User: The target is a DUF1772 domain-containing protein from Mizuhopecten yessoensis.

Target sequence: MEKEMVGEICKVSATAFCGLFAGSALGSNYTTMPALMKIEDTSALRVGWKHHFLLGAKMMPCLALGSMLSGGVACYLDNTDAKYYWLAGAGCMAFILPYTKAVMLSDIHKLLKDDVIEERGADWVRENINTWDKRHFVRSMASTVGFGIFLYALYNRK

Starting binder: KEKEKKRKKEEKILKIILKILKIFLKKLKEKLEKVEKKMKENPNDDEVTVDFWFIVEEIVYIIIIIIAVKKIIEIKERIIKK

Computed backbone of the complex, before any changes:
Amino acid sequence: MEKEMVGEICKVSATAFCGLFAGSALGSNYTTMPALMKIEDTSALRVGWKHHFLLGAKMMPCLALGSMLSGGVACYLDNTDAKYYWLAGAGCMAFILPYTKAVMLSDIHKLLKDDVIEERGADWVRENINTWDKRHFVRSMASTVGFGIFLYALYNRK
Amino acid sequence: KEKEKKRKKEEKILKIILKILKIFLKKLKEKLEKVEKKMKENPNDDEVTVDFWFIVEEIVYIIIIIIAVKKIIEIKERIIKK
């Protein structure tokens, strides 16, 4: 009884956190970043991007961890073959941090330096902010795939 | 017999993985101490702030993985004893 209740709560939580992550991440790719890129002054663009990134860095890891933990517990408590769907969705969310470290972090550090425009030029900064957006889209797709997996598992749970 | 030998080999591999994860956790904790010092010296440095948050997240991930691996080992030890 208690394990069944915890398992069901974790299934719903994994799906909800993942959906919130995917929605917020896609919102960045399809609304926030296109709007920021309309700013002609690269100094203003970089400041906007910096604060977008820093605010996102507070919220998004919490959603990813919540989804990953809940999905992992759901997998552990599930006694059926459906547990592999919970594992797969949790794996999609667990992918995000290693991907960010390996692919994005070095260029993020460069963009966060206050003198980056003087050091590297306005064109470099604008191109690298655009590149950041494209690399972020990979995180958005990973979470969307995880969300689809979680939704399928949730709909077919028995 | 072959099934039991496979299970013991898998358990040995998991214990090696656990040892590696604990070493990595120790290194991350040392990095955290260094970044905390830099944050105190440079509280408005956005790069140091990002490093702090990223290391904290890495530590959380590694702790979760260590707990999961320990649980898998515990389960396999119970099966081997039976």
């Amino acid at each position: 009884m208690e394990k069944e209740m915890v398992g069901e709560i974790c299934k719903v939580s994994a799906t909800a956190f993942c959906g919130l992550f995917a929605g917020s991440a896609l919102g960045s790719n399809y609304t926030t970043m296109p709007a920021l890129m309309k700013i002609e002054d690269t100094s203003a663009l970089r400041v906007g991007w910096k604060h977008h990134f820093l605010l996102g860095a507070k919220m998004m890891p919490c959603l990813a961890l919540g989804s990953m933990l809940s999905g992992g517990v759901a997998c552990y408590l599930d006694n059926t073959d459906a547990k592999y769907y919970w594992l797969a969705g949790a794996g999609c969310m667990a992918f995000i941090l290693p991907y960010t470290k390996a692919v994005m972090l070095s260029d993020i550090h460069k963009l966060l330096k206050d003198d980056v425009i003087e050091e590297r030029g306005a064109d470099w900064v604008r191109e690298n902010i655009n590149t950041w957006d494209k690399r972020h889209f990979v995180r958005s797709m990973a979470s969307t795939v995880g969300f689809g997996i979680f939704l399928y598992a949730l709909y077919n749970r028995k | 017999k072959e099934k039991e030998k496979k299970r013991k080999k898998e358990e040995k591999i998991l214990k090696i993985i656990l040892k590696i994860l604990k070493i990595f956790l120790k290194k991350l904790k040392e990095k955290l101490e260094k970044v905390e010092k830099k944050m105190k010296e440079n509280p408005n440095d956005d790069e140091v702030t990002v490093d702090f948050w990223f290391i904290v997240e890495e530590i959380v991930y590694i702790i979760i993985i260590i707990i999961a691996v320990k649980k898998i080992i515990e389960i396999k030890e119970r099966i081997i004893k039976k």

All structures and binding changes here are computed predictions, not laboratory measurements.

The first variant is Y61->H. Binder Y61, in helix 2, rests against target L65, M68, A94 and L97. Is the predicted binder better, worse or equivalent?

Model: Worse, so the starting binder remains the parent sequence. The variant has no reliable placement on the target. Histidine is probably too small and polar for this hydrophobic patch.

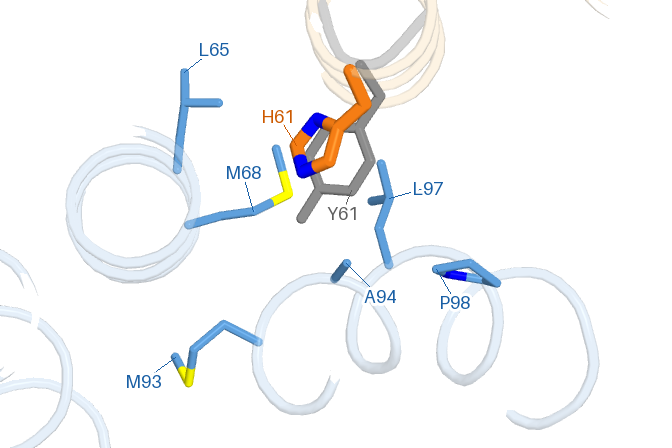
Binder Y61->H, with the old side chain gray, the new one orange and target residues, including L65, M68, A94 and L97, blue. Each close-up shows one of several predicted models, with close polar atoms joined by dashes; the text counts only contacts that most of the models share.

User: Next is D46->Q with Y61->I. Binder D46 forms a salt bridge with target K50 and touches L54, while Y61 covers that hydrophobic patch. Would this variant be expected to improve on the parent sequence?

Model: No, it is a large predicted setback, with no dependable bound structure. Losing the charge, the aromatic ring or both could be responsible.

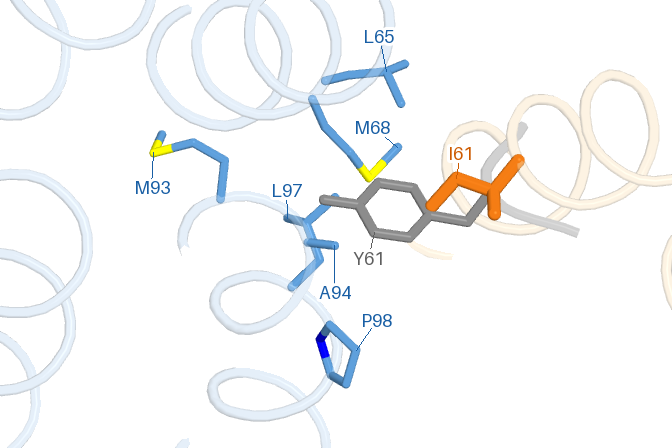
Binder Y61->I near target L65, M68, A94 and L97.

User: Does D46->E with F54->R weaken the modelled interaction? Binder D46 pairs with target K50, and binder F54 lies against target L97, T100, K101 and L105.

Model: Yes, the predicted interaction is far weaker, and the binder's position becomes uncertain. Arginine may be unwelcome among leucines and beside a lysine, though the longer acid at 46 could also contribute.

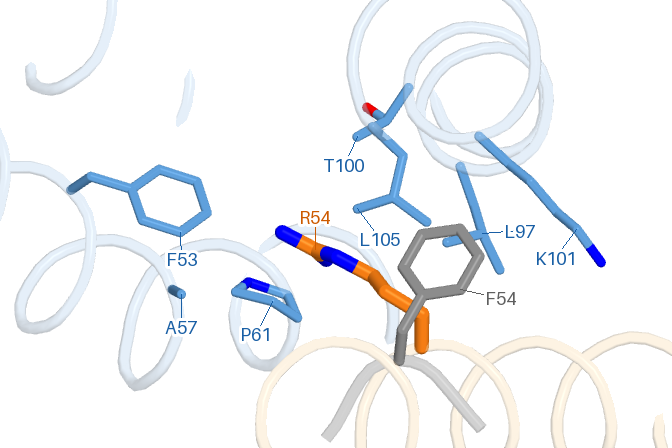
Binder F54->R near target L97, T100, K101 and L105.

User: Does V50->A with E58->H reduce predicted affinity? Binder V50 touches target F53 and L112, and binder E58 makes a salt bridge with target K101.

Model: Yes, computed affinity falls sharply, and no trustworthy complex emerges. Alanine offers less hydrophobic surface and histidine lacks the negative charge, so either could matter.

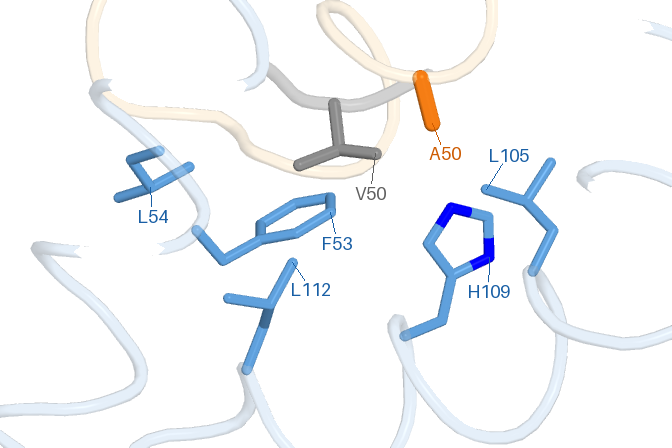
Binder V50->A near target F53, L54 and L112.

User: Evaluate E47->V, where the binder's glutamate leans on target K113. Is the prediction better, worse or equivalent?

Model: A better predicted binder, and it becomes the parent sequence. V47 meets target H109 and L112, while binder D46 shifts its packing from target L54 to L112. A compact nonpolar side chain plausibly suits the surface around L112 better than an acid does.

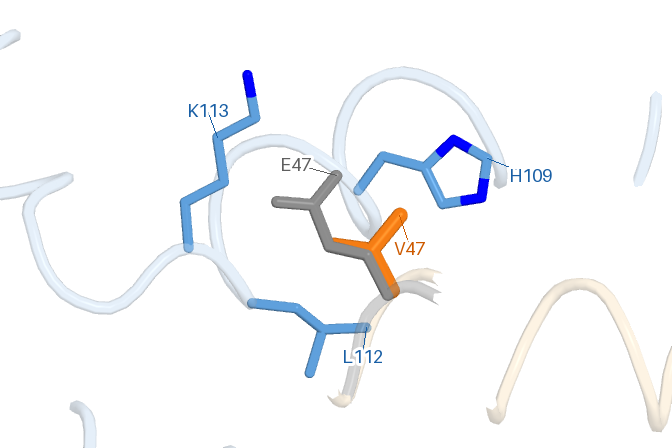
Binder E47->V with target H109, L112 and K113.

User: Binder D51 hydrogen-bonds to target H109. Would swapping the parent sequence for the D51->E variant improve predicted binding?

Model: No, the predicted change is lateral, so D51 stays. The longer glutamate only grazes H109, which suggests that this hydrogen bond is not essential.

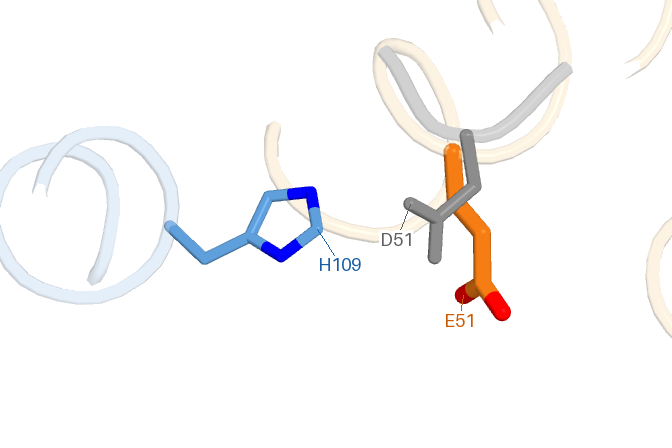
Binder D51->E with target H109.

User: Binder D46 now bridges to target K50, touches L112 and sits near the like-charged D114. Does D46->V weaken the computed interaction?

Model: Yes, it is predicted to weaken greatly, leaving no credible binding arrangement. This single substitution shows that position 46 matters. The K50 salt bridge likely outweighs any repulsion from D114.

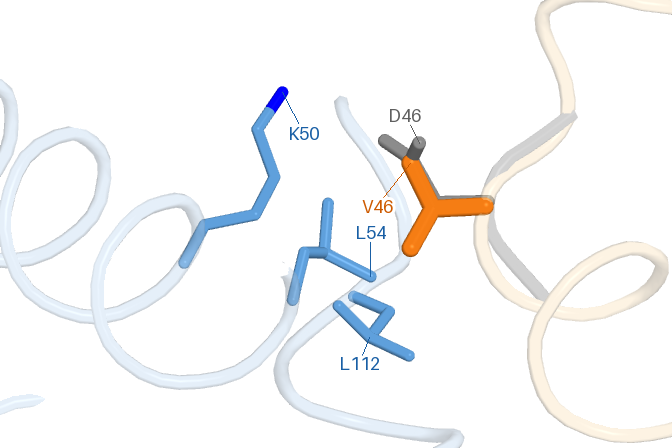
Binder D46->V, laid onto the parent's pose, with target K50, L54 and L112.

User: Does V47->M with F54->H lower expected affinity? Binder V47 contacts target H109 and L112, and F54 occupies the target patch around L97 and L105.

Model: Yes, expected affinity drops steeply, and the new contacts cannot be read reliably. A polar ring at 54 or a longer side chain at 47 might disturb the fit.

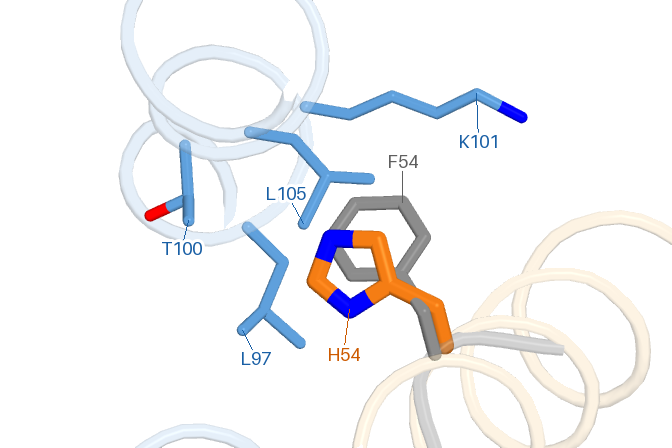
Binder F54->H with target L97, T100, K101 and L105.

User: Evaluate F54->R with V60->T. Binder F54 sits on that same patch, and V60 touches target L65. Is the predicted binder better, worse or equivalent?

Model: Far worse in the prediction, with no settled position on the target. Both substitutions put polar groups where nonpolar ones meet leucines, a likely cost that cannot be divided between them.

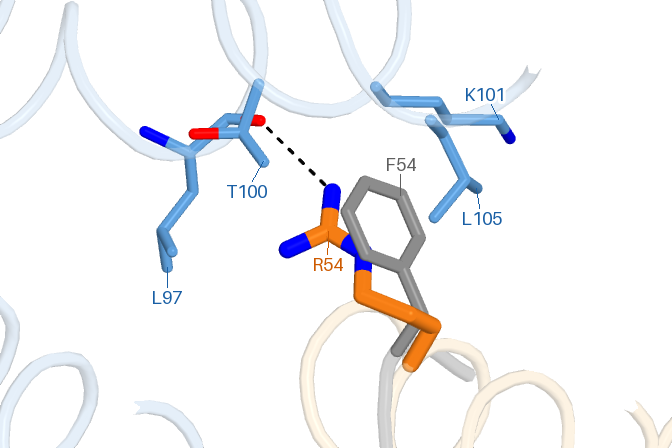
Binder F54->R with target L97, T100, K101 and L105.

User: Would F54->Y alone improve modelled binding? The binder's phenylalanine contacts target L97, T100, K101 and L105.

Model: No, it is a predicted setback. Tyrosine keeps L97, T100 and L105 but loses K101. Its added hydroxyl may fit poorly in a site that prefers nonpolar side chains.

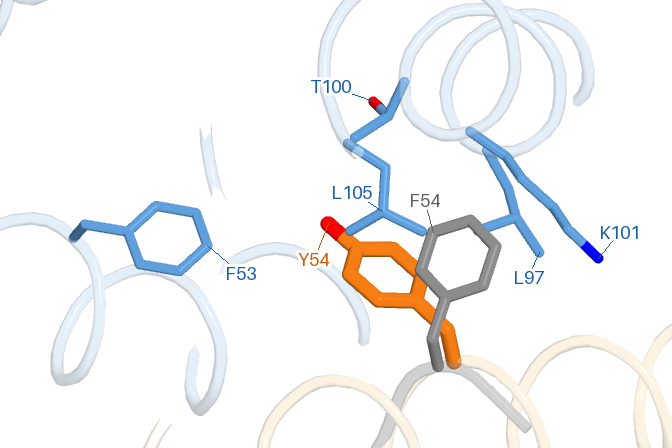
Binder F54->Y among target F53, L97, T100, K101 and L105.

User: Does Y61->H weaken the predicted interaction now that the parent sequence carries V47? Here binder Y61 touches target L65, M68, A94 and L97, and hydrogen-bonds to the A94 backbone.

Model: Yes, the modelled interaction weakens. Histidine still reaches L65, M68 and L97 but loses both the packing and the hydrogen bond with A94. Tyrosine's length and hydroxyl appear useful here.

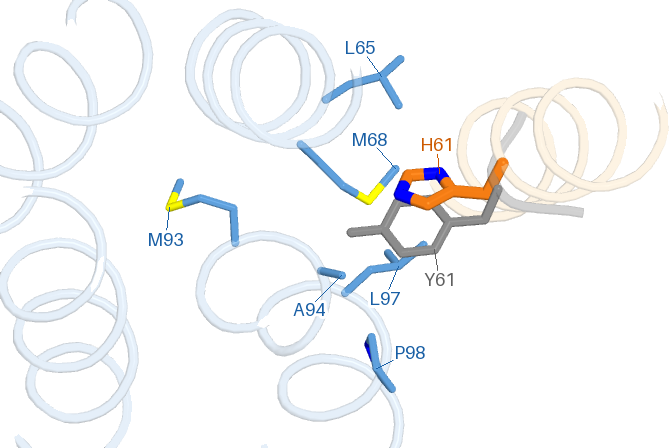
Binder Y61->H among target L65, M68, A94 and L97.

User: Binder D46 and E58 form salt bridges with target K50 and K101, respectively. Does D46->W with E58->Y reduce computed affinity?

Model: Yes, predicted affinity decreases greatly, and no convincing complex forms. Removing both lysines' acidic partners is a likely cause. Since replacing D46 alone can be very damaging, the role of E58 remains unclear.

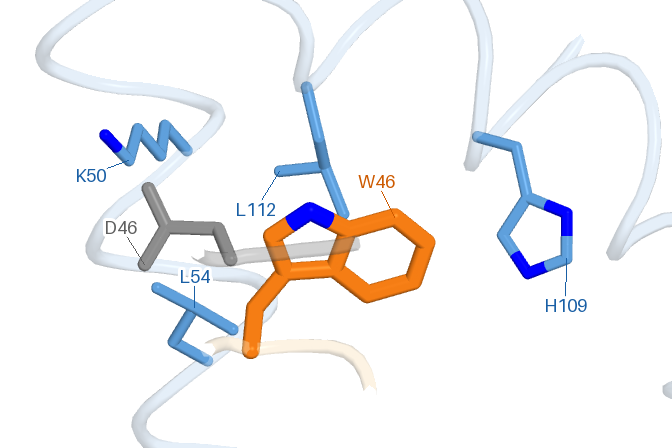
Binder D46->W with target K50, L54, H109 and L112.

User: Evaluate F54->Y with I64->V. Binder F54 lies on the target patch that includes K101, and I64 touches target L69. Is predicted binding better, worse or equivalent?

Model: Predicted binding is worse. Y54 again lacks the K101 contact, V64 still touches L69, and binder D46 regains target L54. The tyrosine could account for the decline, as it is unfavorable alone, so the valine's effect is unresolved.

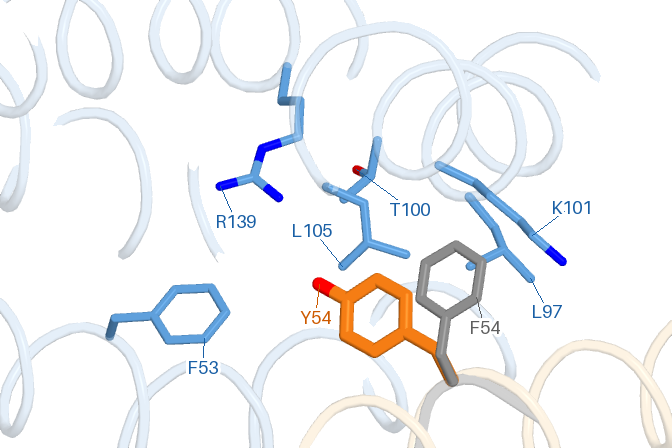
Binder F54->Y near target L97, T100, K101 and L105.

User: Binder V60 rests on target L65. Would the V60->I variant be a predicted improvement?

Model: No, it is a sideways move in the prediction, and V60 stays. Isoleucine touches the same leucine, and its extra carbon apparently adds little.

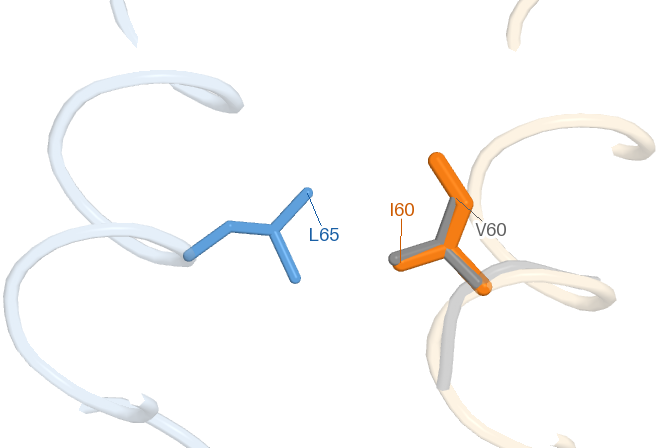
Binder V60->I with target L65.

User: Does F54->M with E57->Y weaken the modelled interaction? Binder F54 contacts target L97, T100, K101 and L105, and binder E57 lies against target P61 and L97.

Model: No, the predicted interaction tightens greatly, and this variant becomes the parent sequence. M54 keeps L97 and K101. Y57 sits against target P61, L65 and L97 and hydrogen-bonds to the backbone of target A57 and K58. Binder Y61, I65 and K71 also gain contacts with target P98, M68 and Y76, respectively.

Tyrosine probably suits this nonpolar surface better than glutamate, and flexible methionine may let the helix settle. Neither substitution appears alone, so the credit belongs to the pair.

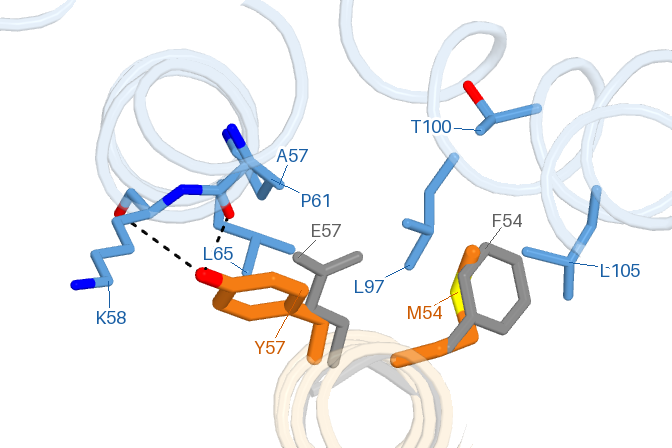
Binder E57->Y and F54->M near target A57, K58, P61, L65 and L97.

User: Does W53->E with Y57->R reduce expected affinity? Binder W53 covers target L54, A57 and K58, and Y57 has the packing and backbone bonds just described.

Model: Yes, expected affinity is far lower. E53 forms a salt bridge with target K58. R57 keeps P61, L97 and the A57 backbone bond, but loses L65 and the K58 bond. Binder V50 also loses target F53, and Y61 loses target L65 and P98. The new charge pair seemingly cannot replace the aromatic packing.

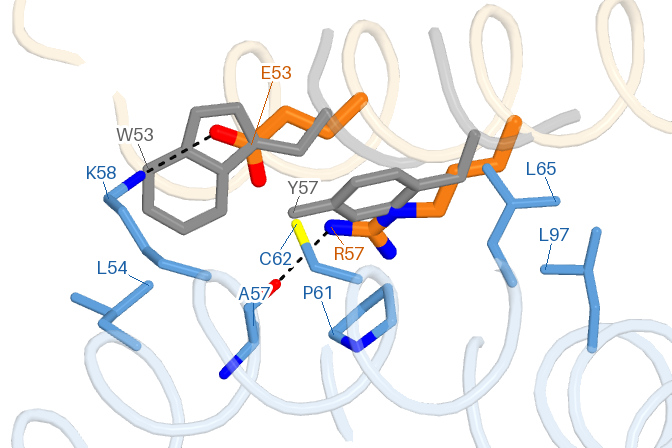
Binder Y57->R and W53->E near target L54, A57, K58, P61, L65 and L97.

User: Evaluate I63->K, at a binder position with no consistent target contact. Is the prediction better, worse or equivalent?

Model: Predicted binding is equivalent, so I63 stays. Lysine finds no lasting partner on the target either, which probably explains the tolerance. Binder M54 loses its contact with target K101 at no evident cost.

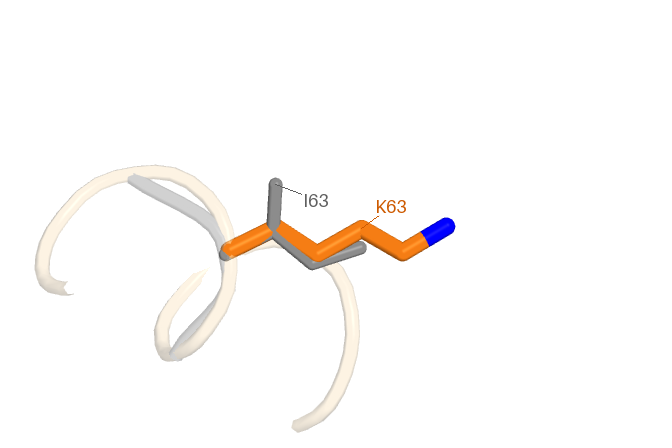
Binder I63->K, with no target residue close enough to draw.

User: Which design comes out best overall?

Model: The one carrying E47->V, F54->M and E57->Y, which is predicted to bind far better than the start and has a confidently modelled interface.

Final binder: KEKEKKRKKEEKILKIILKILKIFLKKLKEKLEKVEKKMKENPNDDVVTVDFWMIVYEIVYIIIIIIAVKKIIEIKERIIKK

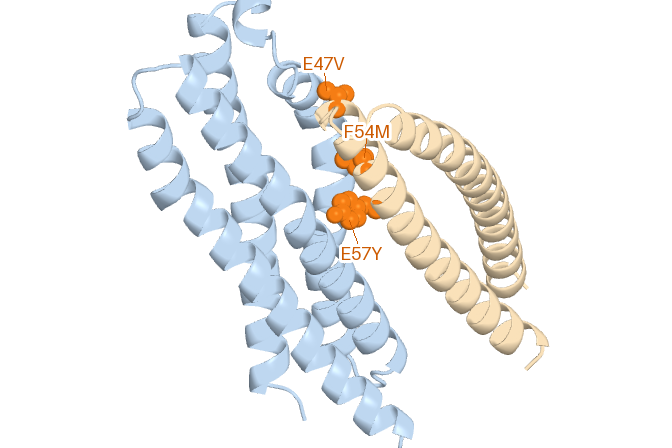
The whole final complex, with the target pale blue, the binder pale orange and the substituted side chains V47, M54 and Y57 as orange spheres.

User: What does this target want from a binder?

Model: The predictions favor a largely hydrophobic face on binder helix 2. At its center, tyrosines at 57 and 61 cover the target surface around L65 and L97 and hydrogen-bond to its backbone. Position 54 favors a nonpolar side chain, with methionine alongside Y57 the best combination seen. Valine suits 47, beside target H109, and binder V50, W53, V60 and I64 extend the packing.

The predictions also favor keeping aspartate at 46 opposite target K50 and, less certainly, glutamate at 58 opposite target K101. They disfavor valine at 46, tyrosine at 54 and histidine at 61, as well as the paired substitutions that put charge at 53, 54 or 57. D51->E, V60->I and I63->K are tolerated but bring no predicted gain.